The target is L-fuculose-phosphate aldolase from Streptosporangiales.

Target sequence: MSQTPRSPAPLPLGDSDVAAARDALLGAVTDLFASDVMSKSGHGNASVRVPGTPDRLLLTSRGLLRGIGPEEFAVVTLDGDLVAGWLAPENEEIVRMHTEVYRARPGTGSVVHTHSPFVTAYAVAGRELPARYESLLRAGQTEDVPVAPYGPRGSGRAVTQIVDTFTANPRSGAVLLANHGLLATGTDAAGAARLVVALEETAQVTLGATALGGALPLELEGGGR

Starting nanobody, numbered sequentially like the target: QVQLVESGGGLVQAGDSLRLACAASGIAFDFYTMGWFRQAPGKEREYIARINWDGSDTYYADSVKGRYTISRDNAKNTAYLQMNSLKPEDTANYYCAASLLGNGAWTEDLIDYWGQGTQVTVSS

Modelled complex:
């Protein structure tokens, strides 16, 4: 019995919807690095819905996001099937981490995973990130950021923990991945990237506030919910 | 006491325009995302538009995109829905909604506050 690898179908950049999705993800990744919120390794992954074909995602091809090129993407279905482009082995393992979030939350237009250092400190500590910083609320995160329990990379447990945590916290745009990092969502790639930036800044500010005696409560007229 | 009060509904002919207003009180308005839902007779409530706290991010359902414009005036604690090129299918009760939920899914169960609704009827 022999296995012959299939040649991957090329990324169809002649399709204007695929090209627009690619440009949106490249723009978001560029913004993340320009905002200095990525880990020093520059690893992560990101996806966006393909316009006009909402059951398909464009997903970054490899785990190293620093310096990704304009053809380093894959088109995948929500069932996890590779349609076009390519995935490195480390990204083949994480396809369902993306696809299952879109399934659980049909309004999701983009998913971004990072190891942003300050927010990841909360994930490693197993502590929710408090929503006490006004700039975070204005970025759309108005609830404490929950922590999804640990599951081994690529496991069904990891995916189940993420989905269960989003389901239990329907107002949260993000979850912390215990011992791992951040998973953030948006209605588009730019929005997801802005949330990552706001979350990393909030984590840095909150660690500083804790060292100074703790964060003040943030109370809005109307009860904040 | 939080209140969202809609106004501007009425009876119009196909092709006409209407502007709905939603006046809010009892909330920190410039932190809230504002939106509009509508419910046609015998149908489920439909999410049709949303505008974030500073107006920089908007959403429109495909059924109204290009015809409706959502806006807000934070100095007046008021959101607006400009409805142009109205069709008989747009006949519905229109509801203003407010939520701190910025980037999350706008489903009925996640909305913090609802208005009482204003009727829009479009005759052919």
């Amino acid at each position: 019995m022999s296995q012959t690898p299939r040649s991957p179908a090329p990324l169809p950049l002649g399709d204007s919807d695929v090209a627009a999705a690619r440009d949106a993800l490249l723009g978001a990744v560029t913004d993340l690095f320009a905002s200095d919120v990525m880990s020093k390794s520059g690893h992560g992954n990101a996806s966006v819905r393909v316009p006009g074909t909402p059951d398909r995602l464009l997903l970054t091809s490899r785990g190293l996001l620093r310096g990704i090129g304009p053809e380093e993407f894959a088109v995948v279905t929500l069932d996890g099937d590779l349609v076009a482009g390519w995935l490195a082995p480390e990204n083949e393992e994480i396809v369902r981490m993306h696809t299952e979030v879109y399934r659980a939350r049909p309004g999701t237009g983009s998913v971004v995973h990072t190891h942003s250092p300050f927010v990841t400190a909360y994930a490693v500590a197993g502590r929710e990130l408090p929503a006490r910083y006004e700039s975070l609320l204005r970025a759309g995160q108005t609830e404490d950021v929950p922590v999804a329990p640990y599951g081994p990379r690529g496991s069904g447990r990891a995916v189940t923990q993420i989905v269960d945590t989003f389901t239990a916290n329907p107002r949260s745009g993000a979850v912390l991945l215990a011992n791992h990092g951040l998973l953030a969502t948006g209605t588009d790639a730019a929005g997801a990237a802005r949330l990552v930036v706001a979350l990393e800044e909030t984590a840095q500010v909150t660690l500083g506030a804790t060292a100074l005696g703790g964060a003040l409560p943030l109370e809005l007229e109307g009860g904040g919910r | 006491q939080v209140q969202l009060v809609e106004s501007g509904g009425g009876l119009v002919q196909a092709g006409d325009s209407l502007r709905l207003a939603c006046a809010a009180s009892g909330i920190a308005f410039d932190f809230y995302t504002m939106g509009w839902f509508r419910q046609a007779p015998g149908k489920e409530r439909e999410y049709i538009a949303r505008i974030n706290w500073d107006g920089s991010d908007t959403y429109y359902a495909d059924s109204v995109k290009g015809r409706y414009t959502i806006s807000r005036d934070n100095a007046k604690n008021t959101a607006y829905l400009q409805m142009n090129s109205l069709k008989p299918e747009d006949t519905a009760n229109y509801y203003c909604a407010a939520s701190l939920l910025g980037n999350g899914a706008w489903t009925e169960d996640l909305i913090d506050y609802w208005g009482q609704g204003t009727q829009v009827t479009v005759s052919s």

All structures here are computed, and every change in binding is a prediction rather than a measurement.

What does A28I do in the nanobody's CDR1? It is predicted to weaken binding. A28 makes a backbone-to-backbone hydrogen bond with the target's E221, and with isoleucine the model cannot place the nanobody reliably. A bulkier, branched side chain may keep the two backbones from meeting, so alanine stays.

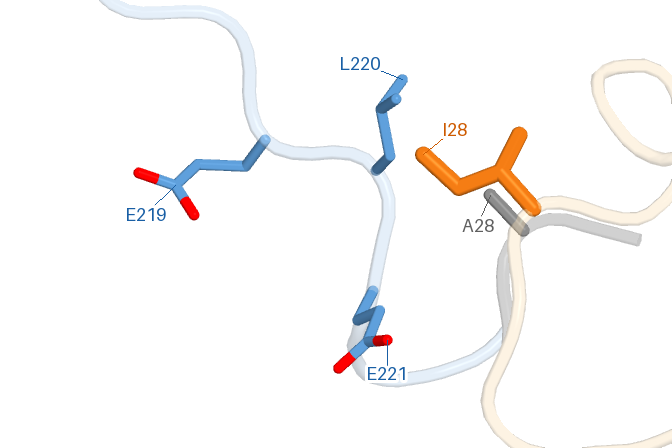
A28I beside the target's E219, L220 and E221, with the old side chain in gray, the new one in orange and target residues in blue. Dashes in these pictures mark polar contacts in a single prediction; the description keeps to bonds found in a majority of the models.

How about Y32F in CDR1 together with L110E in CDR3? Predicted binding weakens. Y32 only grazes the target's E221 and G222, while L110 rests against its P170 and hydrogen-bonds through the backbone to its R171. Losing a hydroxyl or putting a charge in a greasy contact could each be costly, but the variant's placement is too uncertain to say. Neither is kept.

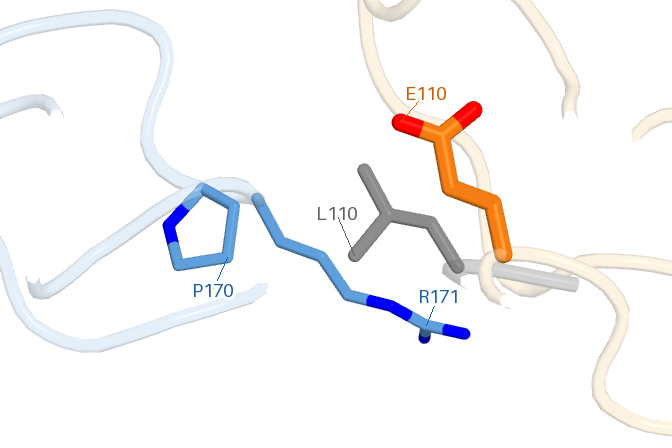
L110E with the target's P170 and R171.

What happens with D57E in CDR2? Predicted binding is about the same. D57 just brushes the target's R194, whereas the longer glutamate lies against it and forms a salt bridge. Meanwhile the nanobody's F31 loses contact with the target's L137, which may offset the gain. The starting sequence remains the working design.

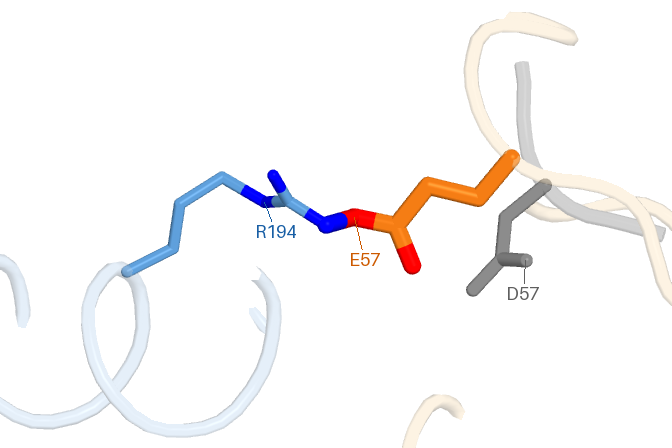
D57E with the target's R194.

And L110F on its own? This mutation is predicted to weaken binding and is set aside. No dependable arrangement emerges to replace leucine's contacts with the target's P170 and R171. Phenylalanine is hydrophobic too, but its broad, rigid ring may not fit here.

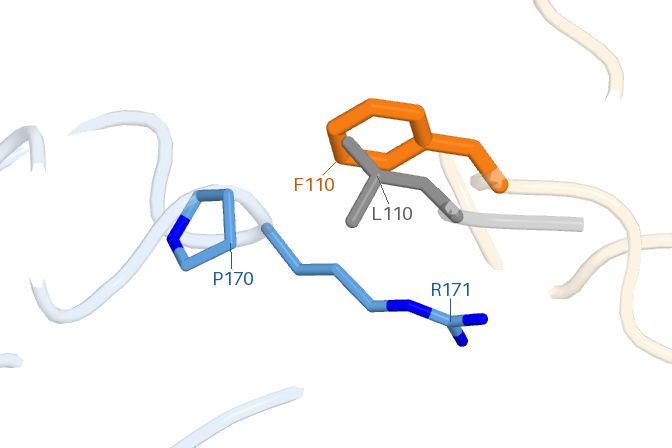
L110F with the target's P170 and R171.

What if D57E is paired with D112E in CDR3? The prediction is essentially unchanged, and the pair is not adopted. E57 again forms a salt bridge with the target's R194 but also sits near its negatively charged D188. D112 had salt bridges to the target's R171 and R225, and E112 keeps only the first. The nanobody's N103 and Y113 gain contacts with the target's L195 and G222, respectively, so gains and losses seem to balance.

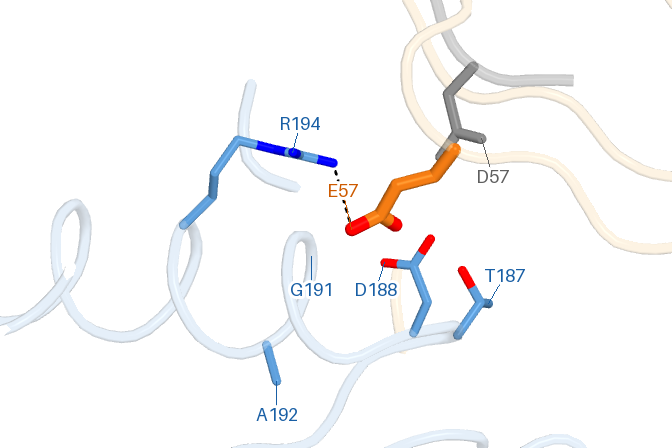
D57E with the target's T187, D188, G191, A192 and R194.

Where does Y113R, at the end of CDR3, lead? To weaker predicted binding, so tyrosine stays. Y113 hydrogen-bonds to the backbone of the target's G222, and the arginine variant has no well-defined position on the target. Arginine can donate hydrogen bonds too, but a flexible, charged chain is probably a poor substitute for a ring that holds its hydroxyl in place.

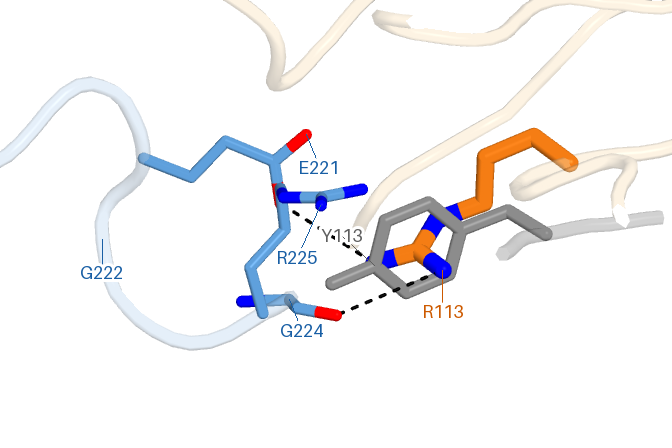
Y113R with the target's E221, G222, G224 and R225.

What about G104L with D112E, both in CDR3? Together they are predicted to strengthen binding greatly. G104 had no lasting contact, but leucine lies against the target's R171, whose long hydrocarbon stem offers a nonpolar surface. E112 keeps the salt bridge to that same arginine and gives up the one to R225.

The rest of the interface adjusts. The nanobody's Y32 gains a hydrogen bond to the backbone of the target's G222, Y113 settles against that glycine, and A105 meets the target's G107. The nanobody's W53 loses its hydrogen bond to the target's R138, and L110 loses its hold on P170 and R171. Leucine is the likelier cause of the gain, since D112E made little difference alongside D57E, but this variant cannot separate them. Both mutations enter the working design.

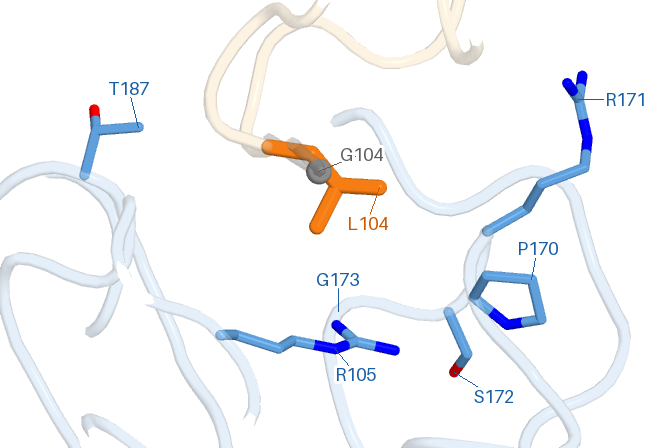
G104L with the target's R105, P170, R171, S172, G173 and T187.

How does the new working design take A28M with E112P? Predicted binding weakens sharply, and both are discarded. Proline cannot make E112's salt bridge to the target's R171, and it constrains the loop. Methionine adds bulk where A28 bonds to the backbone of the target's E221. With no trustworthy model of the complex, either could be responsible.

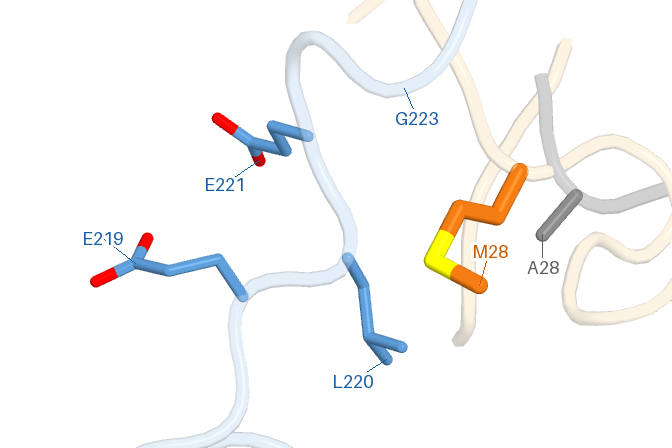
A28M with the target's E219, L220, E221 and G223.

And N103T with A105F, in the middle of CDR3? These are predicted to weaken binding substantially and are not kept. N103 hydrogen-bonds to the backbone of the target's T185, and A105 fits against its G107. Threonine may be too short for that bond and phenylalanine too large for that space, though the variant's docking is too uncertain to confirm either.

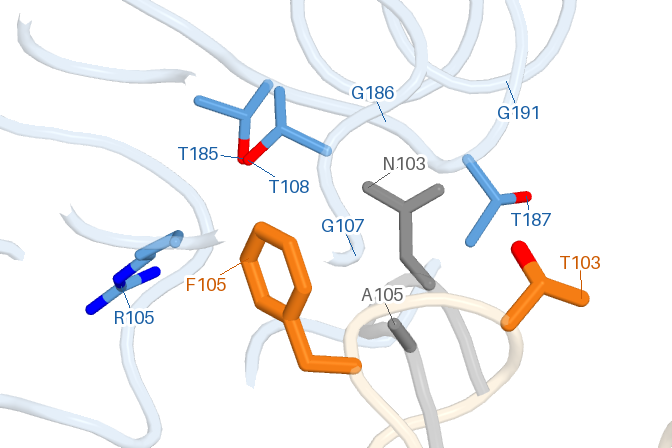
A105F and N103T with the target's R105, G107, T108, T185, G186, T187 and G191.

What does the swap L110I do? It is predicted to strengthen binding, and it joins the working design. By now L110 only skims the target's P170 and R171, and isoleucine makes no persistent contact at all. The one gain is distant, with the nanobody's D57 settling against the target's R194. The contacts do not really explain the result, although isoleucine's branching might favor a useful loop shape.

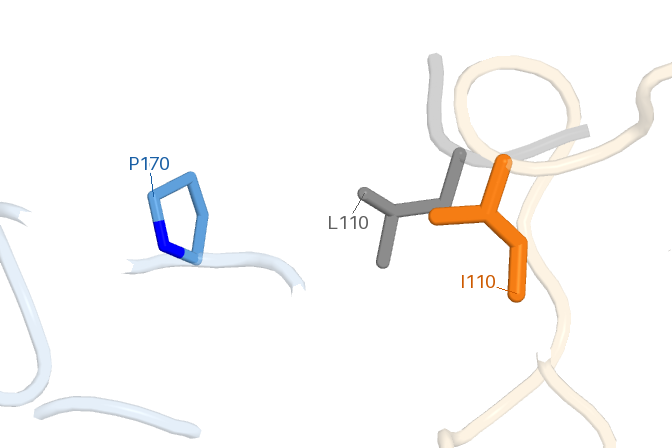
L110I with the target's P170.

What comes of L104F with Y113H? Binding is predicted to weaken, so the working design stands. Phenylalanine touches more of the target than leucine does, adding S172 and G173 to R171, and the nanobody's N103 gains contact with the target's G191. But histidine trades tyrosine's bond and contact with the target's G222 for a hydrogen bond to E221. The nanobody's A28 also loses its backbone bond to E221, and D57 eases away from the target's R194 and D188. Neither mutation can be blamed alone, but a wider contact in one place evidently need not help overall.

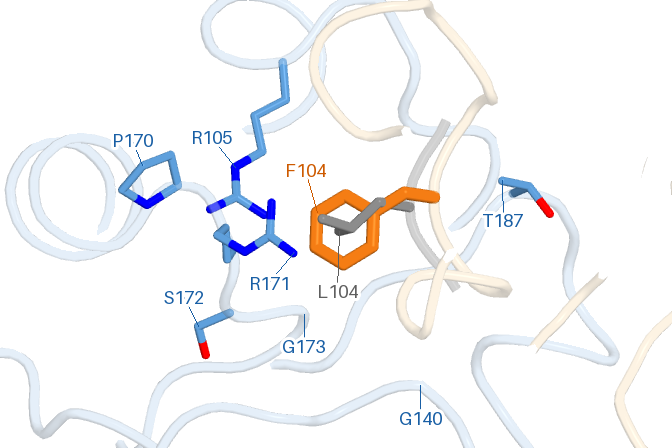
L104F with the target's R105, G140, P170, R171, S172, G173 and T187.

How do Y32I and L100Y fare together? The pair is predicted to weaken binding and is dropped. Tyrosine at 100 covers the same target residues as leucine did, T142 and L220. Isoleucine at 32 has no hydroxyl and loses the hydrogen bond to the target's G222, and the nanobody's Y113 stops resting on that glycine. This points toward Y32I as the cost, without isolating it.

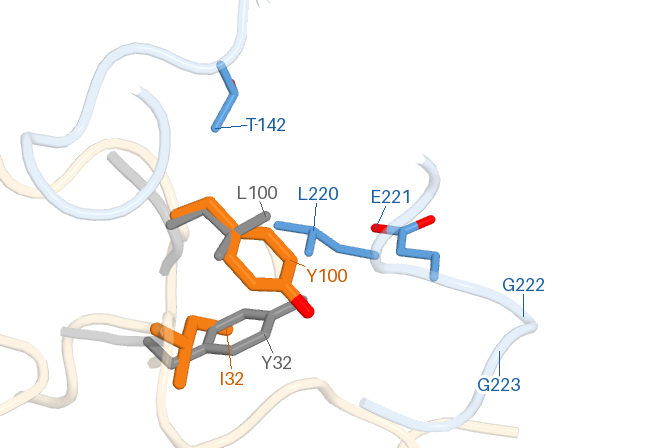
L100Y and Y32I with the target's T142, L220, E221, G222 and G223.

What about Y113D alone? Predicted binding is weaker, and tyrosine is retained. Y113 both lies against the target's G222 and hydrogen-bonds to its backbone, while the short aspartate holds on to nothing. With opposite charges both doing worse here, tyrosine's reach and shape seem to be what count.

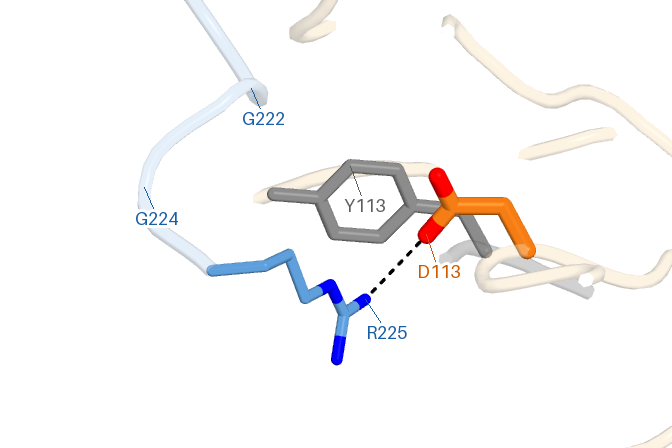
Y113D with the target's G222, G224 and R225.

Next, what happens with A28E and L104N? They are predicted to weaken binding severely, leaving the working design as it was. The model finds no convincing fit. Glutamate brings bulk and like charge to A28's place beside the target's E221, and asparagine puts a polar group where leucine covered the target's R171. Both are plausible liabilities.

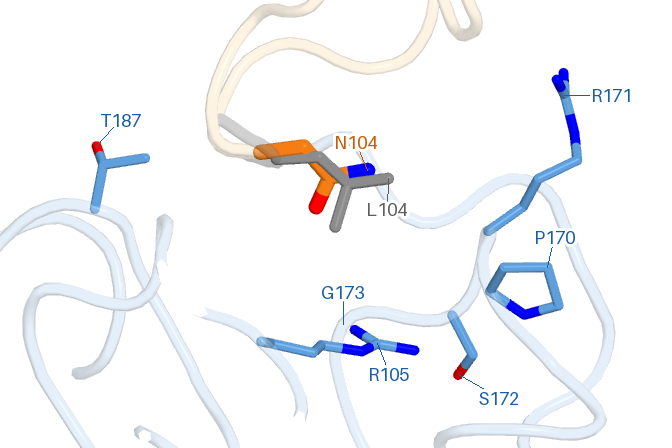
L104N, with the variant laid onto the earlier design's pose, beside the target's R105, P170, R171, S172, G173 and T187.

And D30W in CDR1 with L101I in CDR3? The prediction is much weaker binding, and neither carries forward. D30 holds the target's R138 through a salt bridge and a backbone hydrogen bond, and tryptophan cannot replace the charge. L101 lies against the target's T142 and R171, where isoleucine's different branching could also matter. The binding geometry becomes too uncertain to tell their effects apart.

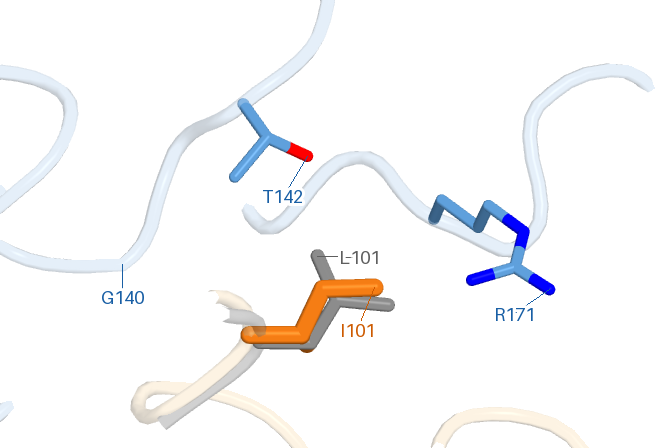
L101I with the target's G140, T142 and R171.

What does G26L do at the start of CDR1? It leaves predicted binding about where it was. Glycine hardly reached the target's E221 and G222, whereas leucine presses against E221. The nanobody's I27 joins in with a contact and a backbone hydrogen bond, and A28 swaps its backbone-to-backbone bond with E221 for one to the side chain. However, the nanobody's Y32 and Y113 both lose their hydrogen bonds to G222. This looks like an even trade, and glycine stays.

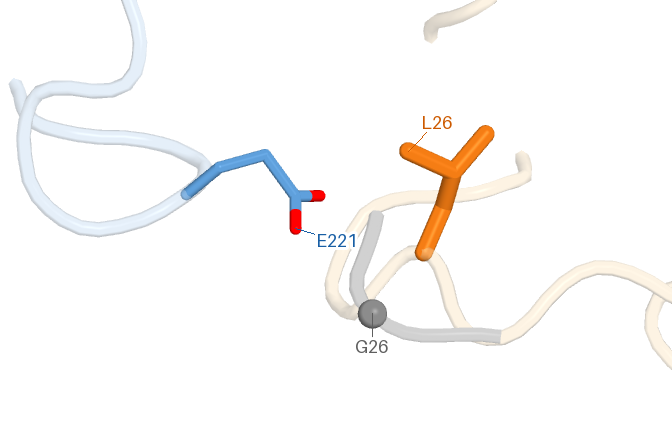
G26L with the target's E221.

What if L104G restores the original glycine? This is predicted to weaken binding dramatically. Without leucine against the target's R171, the nanobody no longer has a credible docked position, even with E112 and I110 present. Because it is the only mutation, this variant shows how much the prediction depends on L104. The likely reasons are its nonpolar contact and a less flexible loop, and leucine is kept.

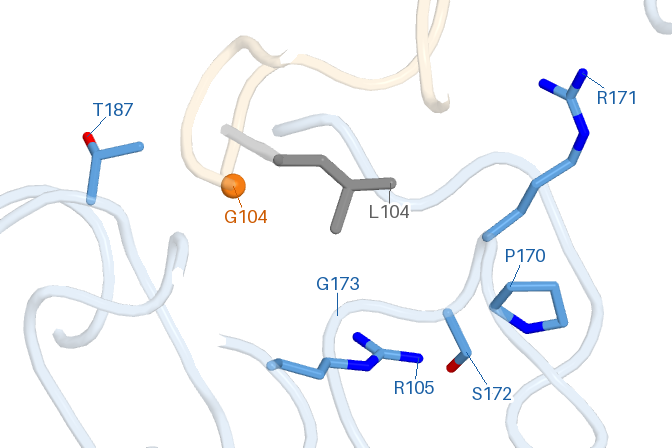
L104G with the target's R105, P170, R171, S172, G173 and T187.

The best design overall carries G104L, L110I and D112E. It is predicted to bind far more strongly than the starting nanobody, and its interface is modelled with confidence.

Final sequence: QVQLVESGGGLVQAGDSLRLACAASGIAFDFYTMGWFRQAPGKEREYIARINWDGSDTYYADSVKGRYTISRDNAKNTAYLQMNSLKPEDTANYYCAASLLGNLAWTEDIIEYWGQGTQVTVSS

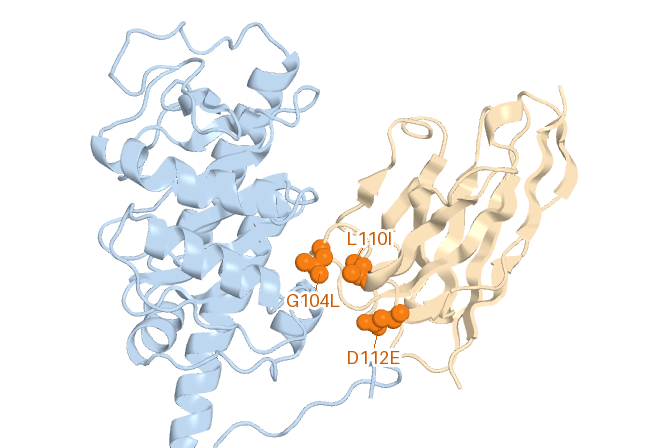
The final complex, with the target in pale blue, the nanobody in pale orange and the side chains that differ from the start as orange spheres.

So what does this target want from a binder? The predictions favor surrounding its R171 with nonpolar side chains and an acid: the nanobody's L101, E112 and, on the clearest evidence, L104. At the target's E221 and G222, they favor a small residue at nanobody position 28 and tyrosines at 32 and 113 that can bond to the backbone. Isoleucine is preferred at 110, for reasons the contacts leave open.

Other contacts look worth preserving, though none was tested alone. The nanobody's acidic D30 and aromatic F31 and W53 gather around the target's R138, and its hydrophobic L100 covers the target's T142 and L220. Its polar N103 bonds to the target's T185, and its small A105 fits against the target's G107.

The predictions argue against glycine at nanobody position 104, bulk at 28, phenylalanine at 110 and a charge at 113. They also offer little reward for a longer acid at 57 or a leucine at 26, where new contacts come with losses elsewhere.